A nanobody against a fungal peptidylprolyl isomerase

The starting design is a nanobody (VHH) modelled against a fungal peptidylprolyl isomerase, an enzyme that interconverts cis and trans peptide bonds preceding proline. Every structure and outcome here is a prediction, unsupported by any binding experiment.

Target sequence: MRFLTLLTFIPAVALALDKPLDIARTHTVECTRKTQRGDTINVHYRGTLAADGSEFDASYNRGQPLSFVVGQGQVIKGWDEGLLDMCPGDKRTLTIQPEWAYGDRGVGPIPGGSVLVFETELVGIQGVKKDEL

Starting nanobody: EVQVVESGGGLVQPGGSLRLSCAASGFPSGSSALAMAWYRQAPGNQHERVAIILFTGAAFYPDSVKGRFTISRDNAKNTGYLQMNSLKSEDTAVYYCARMPQDFDTGEIYDYWGQGTQVTVSS

Computed backbone of the complex, before any changes:
């Protein structure tokens, strides 16, 4: 019987994580004006638990995108960092470790220590005209 | 210096409505309110969460109040609300607002609770 499990689980904190955020750009649109801190942005999203893929939240269930000021602590840190430098129409999947999500305690249906996966789409940047994109 | 203050409780007839408010102030610089919850406690019982709202606006309720209670918040006023409709005698309790800010540097989530507001449903 062979035990490879031990060393491949080098507490990979030393290997993987300079930041507790992984950004996969799943669809990219060209534009000249990208999201920056302080923008009010409109975002569609679907949030799932990485552990079992279960959905805990989605903007689509409410029929409209979420609006917020990015980079100013209105959202979890993984969003404030992961939704910068986006063009309207861009899609990103954010994989967020607990430190930049809801931490070790959890909240409501999100268990403590949860890794969260958000499929996101930037719908728009408020106050930015179409001819400036 | 964090303060969380509930208001809006009182005596109401069965089938009536109340709207509770949760005003908050004094959160540390560099923190955000990622969730807010309402709990209730009747004498001899443990605390029961009756609503929670996430930073996205997603709200969750136990079956005991689903369809009758609605949690909301106004971030500009740093105030949360619990609209309670179709009240029953079983809803008689002290209602507490819990605010859960997160420190953006460390990721720690703190709990701040108000003193509670009494809701009495009685004919």

Residues are numbered sequentially along each chain, not by an antibody scheme. All three binding loops (CDRs) touch the target. In CDR1, Leu34 rests on target Val75 and Ile76. In CDR2, Phe55 sits among target Val75, Ile76, Trp79 and Tyr102, Thr56 hydrogen-bonds to target Tyr45 and Asp57, and Ile52, Leu54 and Phe60 line the target's Val107–Pro109 loop. In CDR3, Phe104 lies against target Gly73 and Asp80, Ile109 meets target Tyr102, and Asp111 forms a salt bridge with target Arg105.

All substitutions are in the binder. Each mutant is made from, and compared with, the parent sequence, meaning the best design so far.

1. Leu34→Val + Phe55→Glu is predicted to be neutral, and the parent sequence stays. Val34 trades target Val75 and Ile76 for target Tyr102. Glu55 loses target Ile76 and Trp79 but still reaches Val75 and Tyr102, hydrogen-bonding to the latter. These new contacts may offset the lost hydrophobic packing.

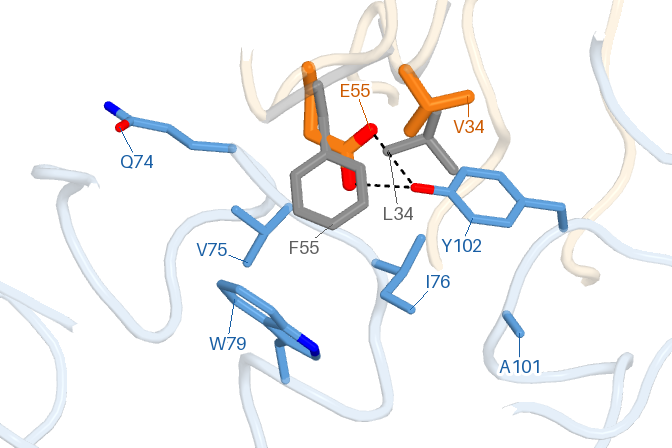
Leu34→Val + Phe55→Glu near target Val75, Ile76, Trp79 and Tyr102, with old side chains gray, new ones orange and target residues blue. These views use one predicted model apiece and draw its polar contacts as dashes; a bond that most other predictions lack is treated as absent in the text.

2. Thr56→Gln lowers predicted affinity. Glutamine still hydrogen-bonds to target Asp57 and adds a bond to target Tyr102, but the bond to target Tyr45 and a backbone bond with target Arg62 disappear. The shorter threonine probably suits the spacing of these polar partners better.

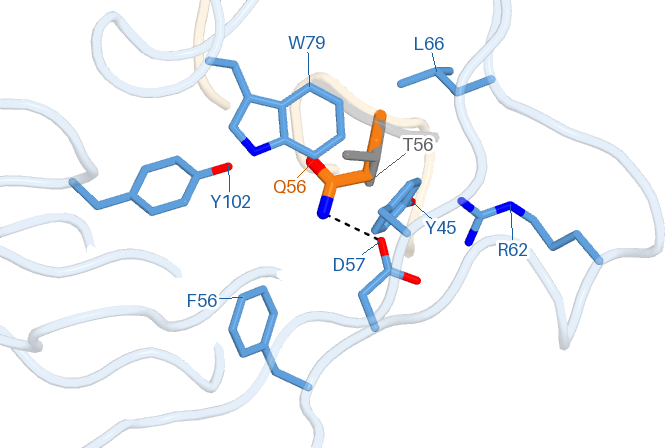
Thr56→Gln with target Tyr45, Asp57, Arg62, Leu66 and Tyr102.

3. Phe104→Asn leaves predicted affinity about the same and is not kept. Asparagine lies against target Lys77, giving up a backbone hydrogen bond with it and the packing on target Gly73 and Asp80. The aromatic ring seems to add little on this fairly polar patch.

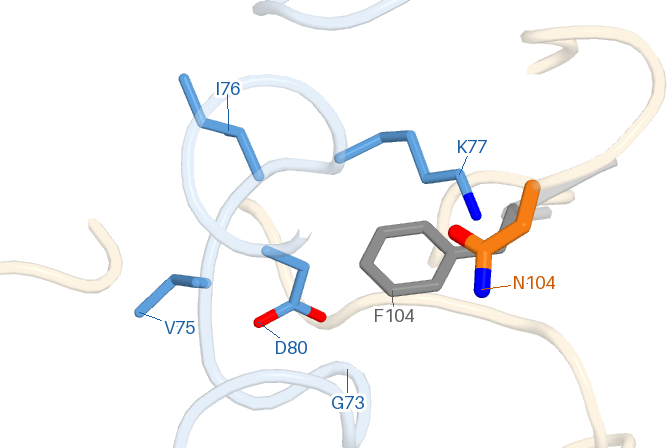
Phe104→Asn with target Gly73, Lys77 and Asp80.

4. Leu54→Asp + Asp111→Gln is strongly disfavored by the calculation. A hydrophobic contact with target Val107 gives way to a negative charge near target Asp57, and the salt bridge to target Arg105 becomes a hydrogen bond. The nanobody shifts, and its Ile52, Thr56 and Ala58 lose contacts. Charge repulsion is a plausible cause, though either substitution could contribute.

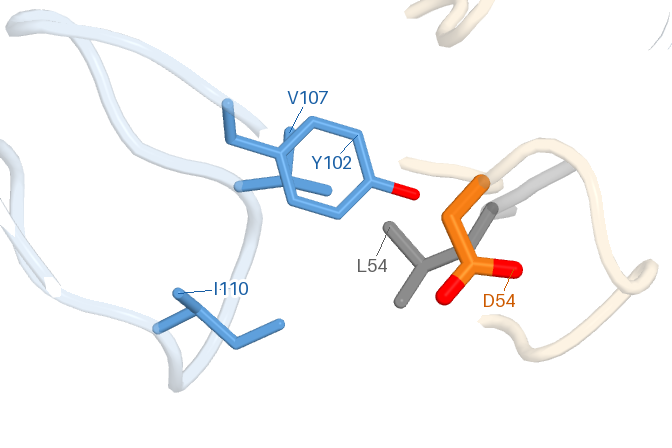
Leu54→Asp with target Tyr102, Val107 and Ile110.

5. With Ile109→Gln, predicted affinity decreases. Isoleucine presses against target Tyr102, whereas glutamine only grazes the target's Arg105–Val107 stretch. Binder Gln102 also loses its hydrogen bond to the backbone of target Ala101, and binder Phe104 leaves target Gly73. A nonpolar side chain appears to be the better partner for the tyrosine ring.

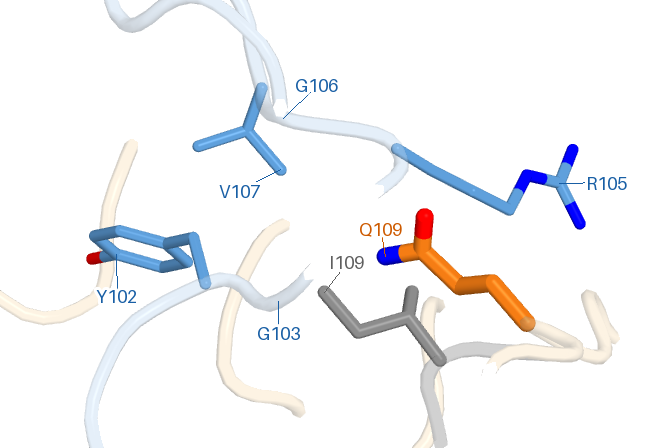
Ile109→Gln with target Tyr102, Arg105, Gly106 and Val107.

6. Met100→Arg is predicted to be beneficial, and this mutant becomes the parent sequence. Methionine hardly reaches target Val107, while arginine hydrogen-bonds to the backbone of target Tyr102, Arg105 and Gly106. Its guanidinium group is well suited to donating bonds to a loop's carbonyls, and binder Leu54 gains contact with target Tyr102 as well. These gains apparently outweigh the nearby positive charge of target Arg105 and the lost contacts of binder Leu34 with target Val75 and binder Gln102 with target Ala101.

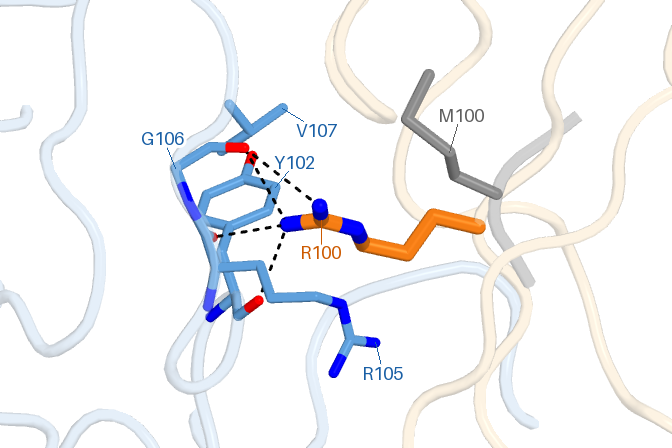
Met100→Arg with target Tyr102, Arg105, Gly106 and Val107.

7. For Ser32→Leu + Asp111→Gln, predicted affinity is lower. Leu32 stays against target Gln74 but lacks serine's hydrogen bonds to target Gly73. Gln111 replaces the salt bridge to target Arg105 with a hydrogen bond, and binder Arg100 and Ile109 lose their bonds to that residue. Removing a negative charge beside two arginines may be costly, but the paired substitutions leave the cause open.

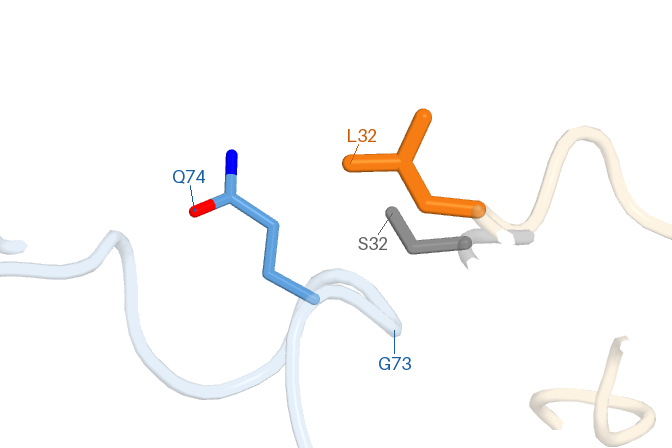
Ser32→Leu with target Gly73 and Gln74.

8. Ser32→Leu + Gln102→Tyr increases predicted affinity, and both join Arg100 in the parent sequence. Where glutamine only skimmed the surface, binder Tyr102 lies across target Gly73, Ile76 and Lys77 and hydrogen-bonds to target Asp80. Leu32 this time keeps the backbone bond with target Gly73. Binder Ser31 gains contact with that glycine as binder Phe104 loses it, and binder Leu34 regains target Val75. The tyrosine's ring and hydroxyl offer a likely explanation, although this mutant cannot divide the credit.

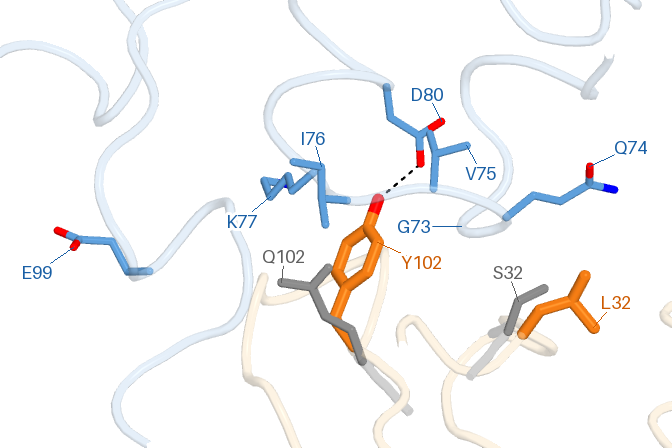
Ser32→Leu + Gln102→Tyr with target Gly73, Gln74, Ile76, Lys77 and Asp80.

9. Phe60→Tyr + Ile109→Val is predicted to be deleterious. Tyr60 keeps its contact with target Pro109 and adds a hydrogen bond to the backbone of target Phe56. Val109 has a backbone bond with target Arg105 but no longer reaches target Tyr102, and binder Tyr102 loses its bond to target Asp80. The losses seem to exceed what the new hydroxyl supplies.

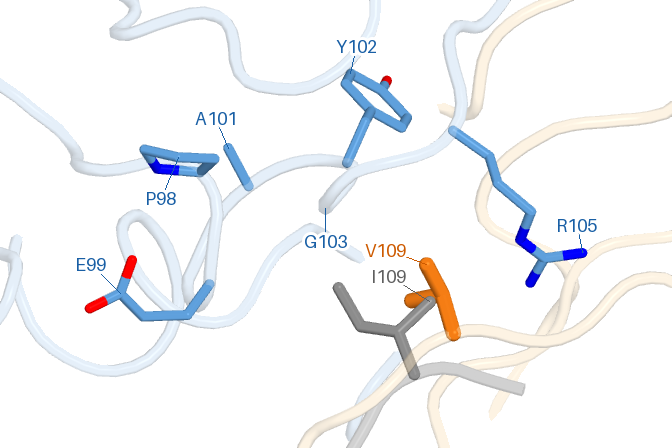
Ile109→Val with target Ala101, Tyr102 and Arg105.

10. With Phe55→Ile, predicted affinity decreases sharply. Isoleucine touches target Gln74 instead of the hydrophobic cluster of Val75, Ile76, Trp79 and Tyr102, and binder Ser31, Leu32 and Leu54 lose contacts too. Hydrophobicity alone is evidently not enough. Reach may matter more, since the glutamate tolerated in mutant 1 still extended to target Val75 and Tyr102.

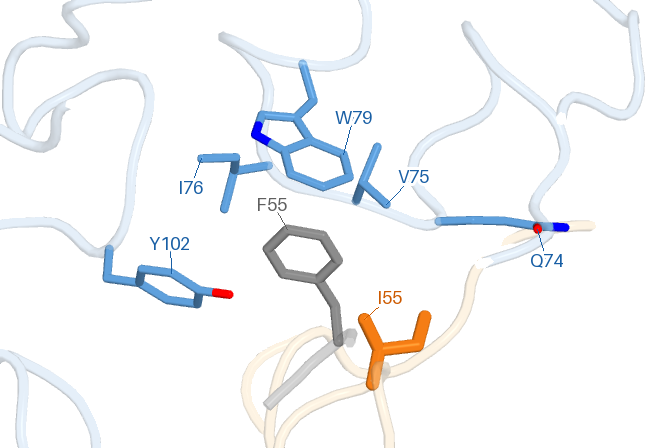
Phe55→Ile with target Gln74, Val75, Ile76, Trp79 and Tyr102.

11. Ile109→Val alone gives much lower predicted affinity. One carbon shorter, valine leaves target Tyr102 and merely brushes target Arg105. Binder Leu34, Leu54 and Arg100 also lose their contacts with that tyrosine, suggesting that isoleucine supports a network around it. The milder loss in mutant 9 hints that Tyr60 partly compensated there.

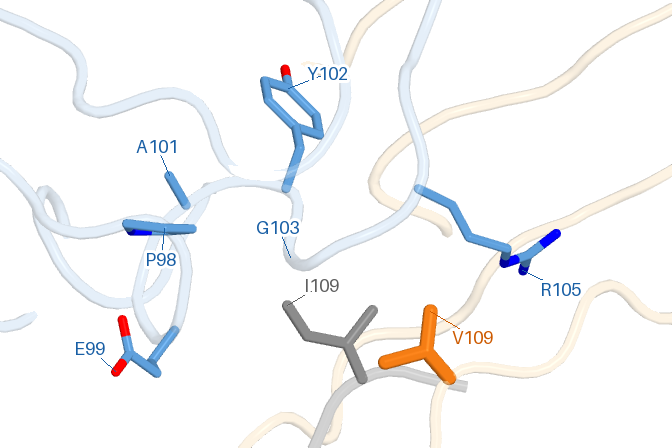
Ile109→Val with target Pro98, Glu99, Tyr102 and Arg105.

12. The calculation disfavors Tyr102→Trp. Tryptophan retains target Lys77 but gives up the packing on target Gly73 and Ile76 and the hydrogen bond to target Asp80. Binder Phe104 replaces binder Ser31 against the glycine. The larger ring probably fits less well, and it has no hydroxyl to offer the aspartate.

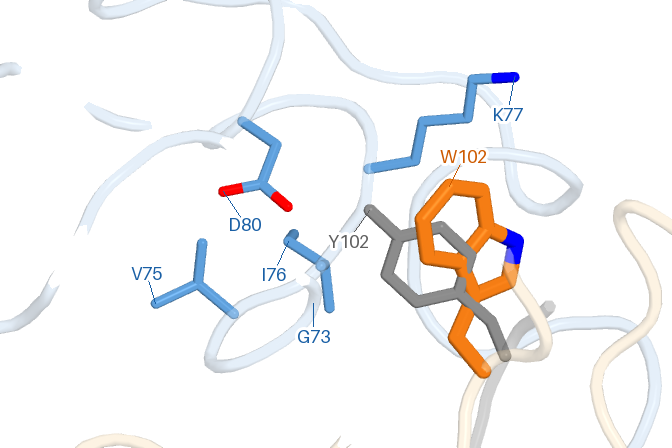
Binder Tyr102→Trp with target Gly73, Ile76, Lys77 and Asp80.

13. Leu34→Phe + Tyr102→Met is predicted to be strongly deleterious. Phe34 touches target Tyr102 but loses target Val75 and Ile76, while Met102 keeps only target Lys77. Binder Ser31 leaves target Gly73, and binder Arg100 loses its bond to target Tyr102. Both substitutions thin the packing on the target's Gly73–Ile76 loop, so both may share responsibility.

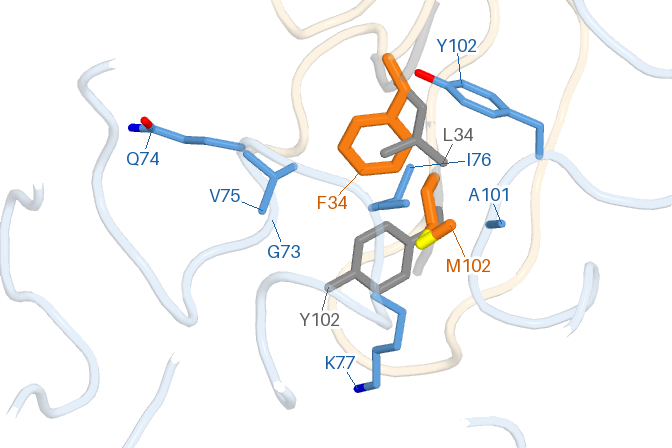
Binder Leu34→Phe + Tyr102→Met with target Gly73, Val75, Ile76, Lys77 and Tyr102.

14. Ser31→Thr is predicted to be neutral, so serine stays. Either residue rests against target Gly73, and the added methyl group finds no new partner.

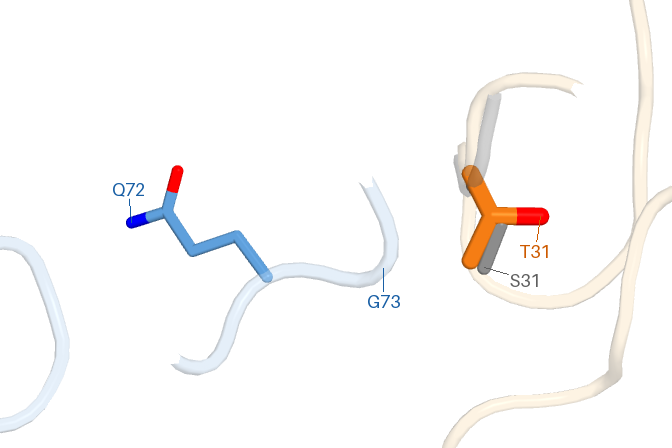
Ser31→Thr with target Gln72 and Gly73.

15. After Tyr102→Asn, predicted affinity is far lower. Asparagine hydrogen-bonds to the backbone of target Gly73 and Val75 but loses target Ile76, Lys77 and Asp80. Binder Leu54 and Arg100 also disengage from target Tyr102, and binder Ser31 from target Gly73. Hydrogen bonds from a short side chain apparently cannot replace tyrosine's combination of reach and packing.

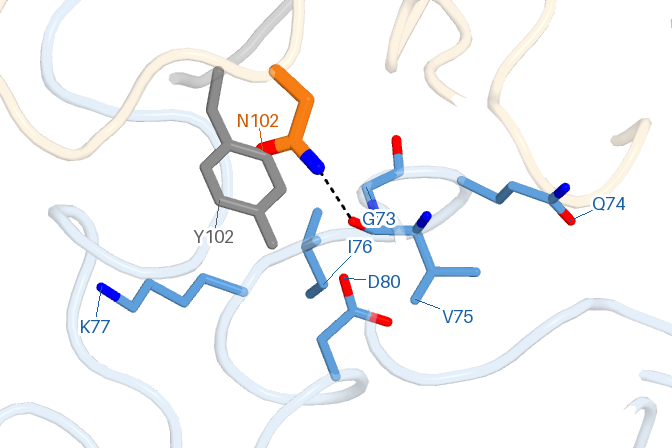
Binder Tyr102→Asn with target Gly73, Val75, Ile76, Lys77 and Asp80.

The best design is mutant 8, which carries Ser32→Leu + Met100→Arg + Gln102→Tyr. Its predicted affinity is far higher than that of the starting design, and its interface is modelled with confidence.

Final nanobody: EVQVVESGGGLVQPGGSLRLSCAASGFPSGSLALAMAWYRQAPGNQHERVAIILFTGAAFYPDSVKGRFTISRDNAKNTGYLQMNSLKSEDTAVYYCARRPYDFDTGEIYDYWGQGTQVTVSS

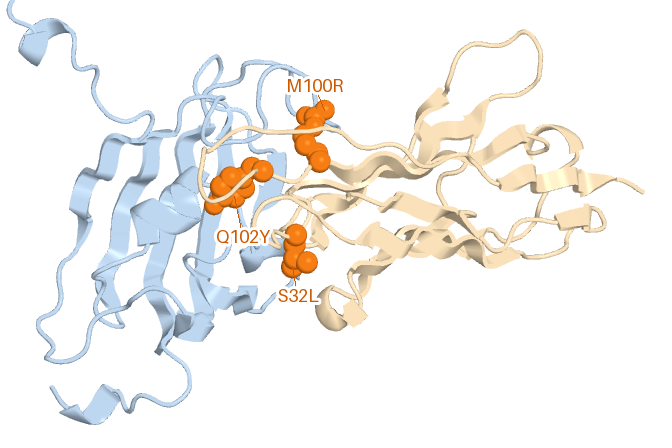
The final complex, with the target pale blue, the binder pale orange and the side chains from Ser32→Leu + Met100→Arg + Gln102→Tyr as orange spheres.

Against this target, the predictions favor a binder that surrounds target Tyr102 and covers the neighbouring Val75 and Ile76. Binder Leu34, Leu54, Phe55 and Ile109 supply that packing, with sufficient reach apparently important at 55 and 109. The favored polar contacts come from binder Arg100 to the backbone of the target's Tyr102–Arg105 loop, binder Thr56 to target Asp57, and binder Tyr102 to target Asp80, with its ring lying over target Ile76 and Lys77. An acid at binder position 111, facing target Arg105, looks worth keeping, though it, like Leu32, is tested only in pairs. Binder positions 31 and 104 tolerate the substitutions tried.

The predictions argue against valine or glutamine at binder position 109, isoleucine at 55, glutamine at 56, tryptophan or asparagine in place of tyrosine at 102, and probably a negative charge at 54, close to target Asp57.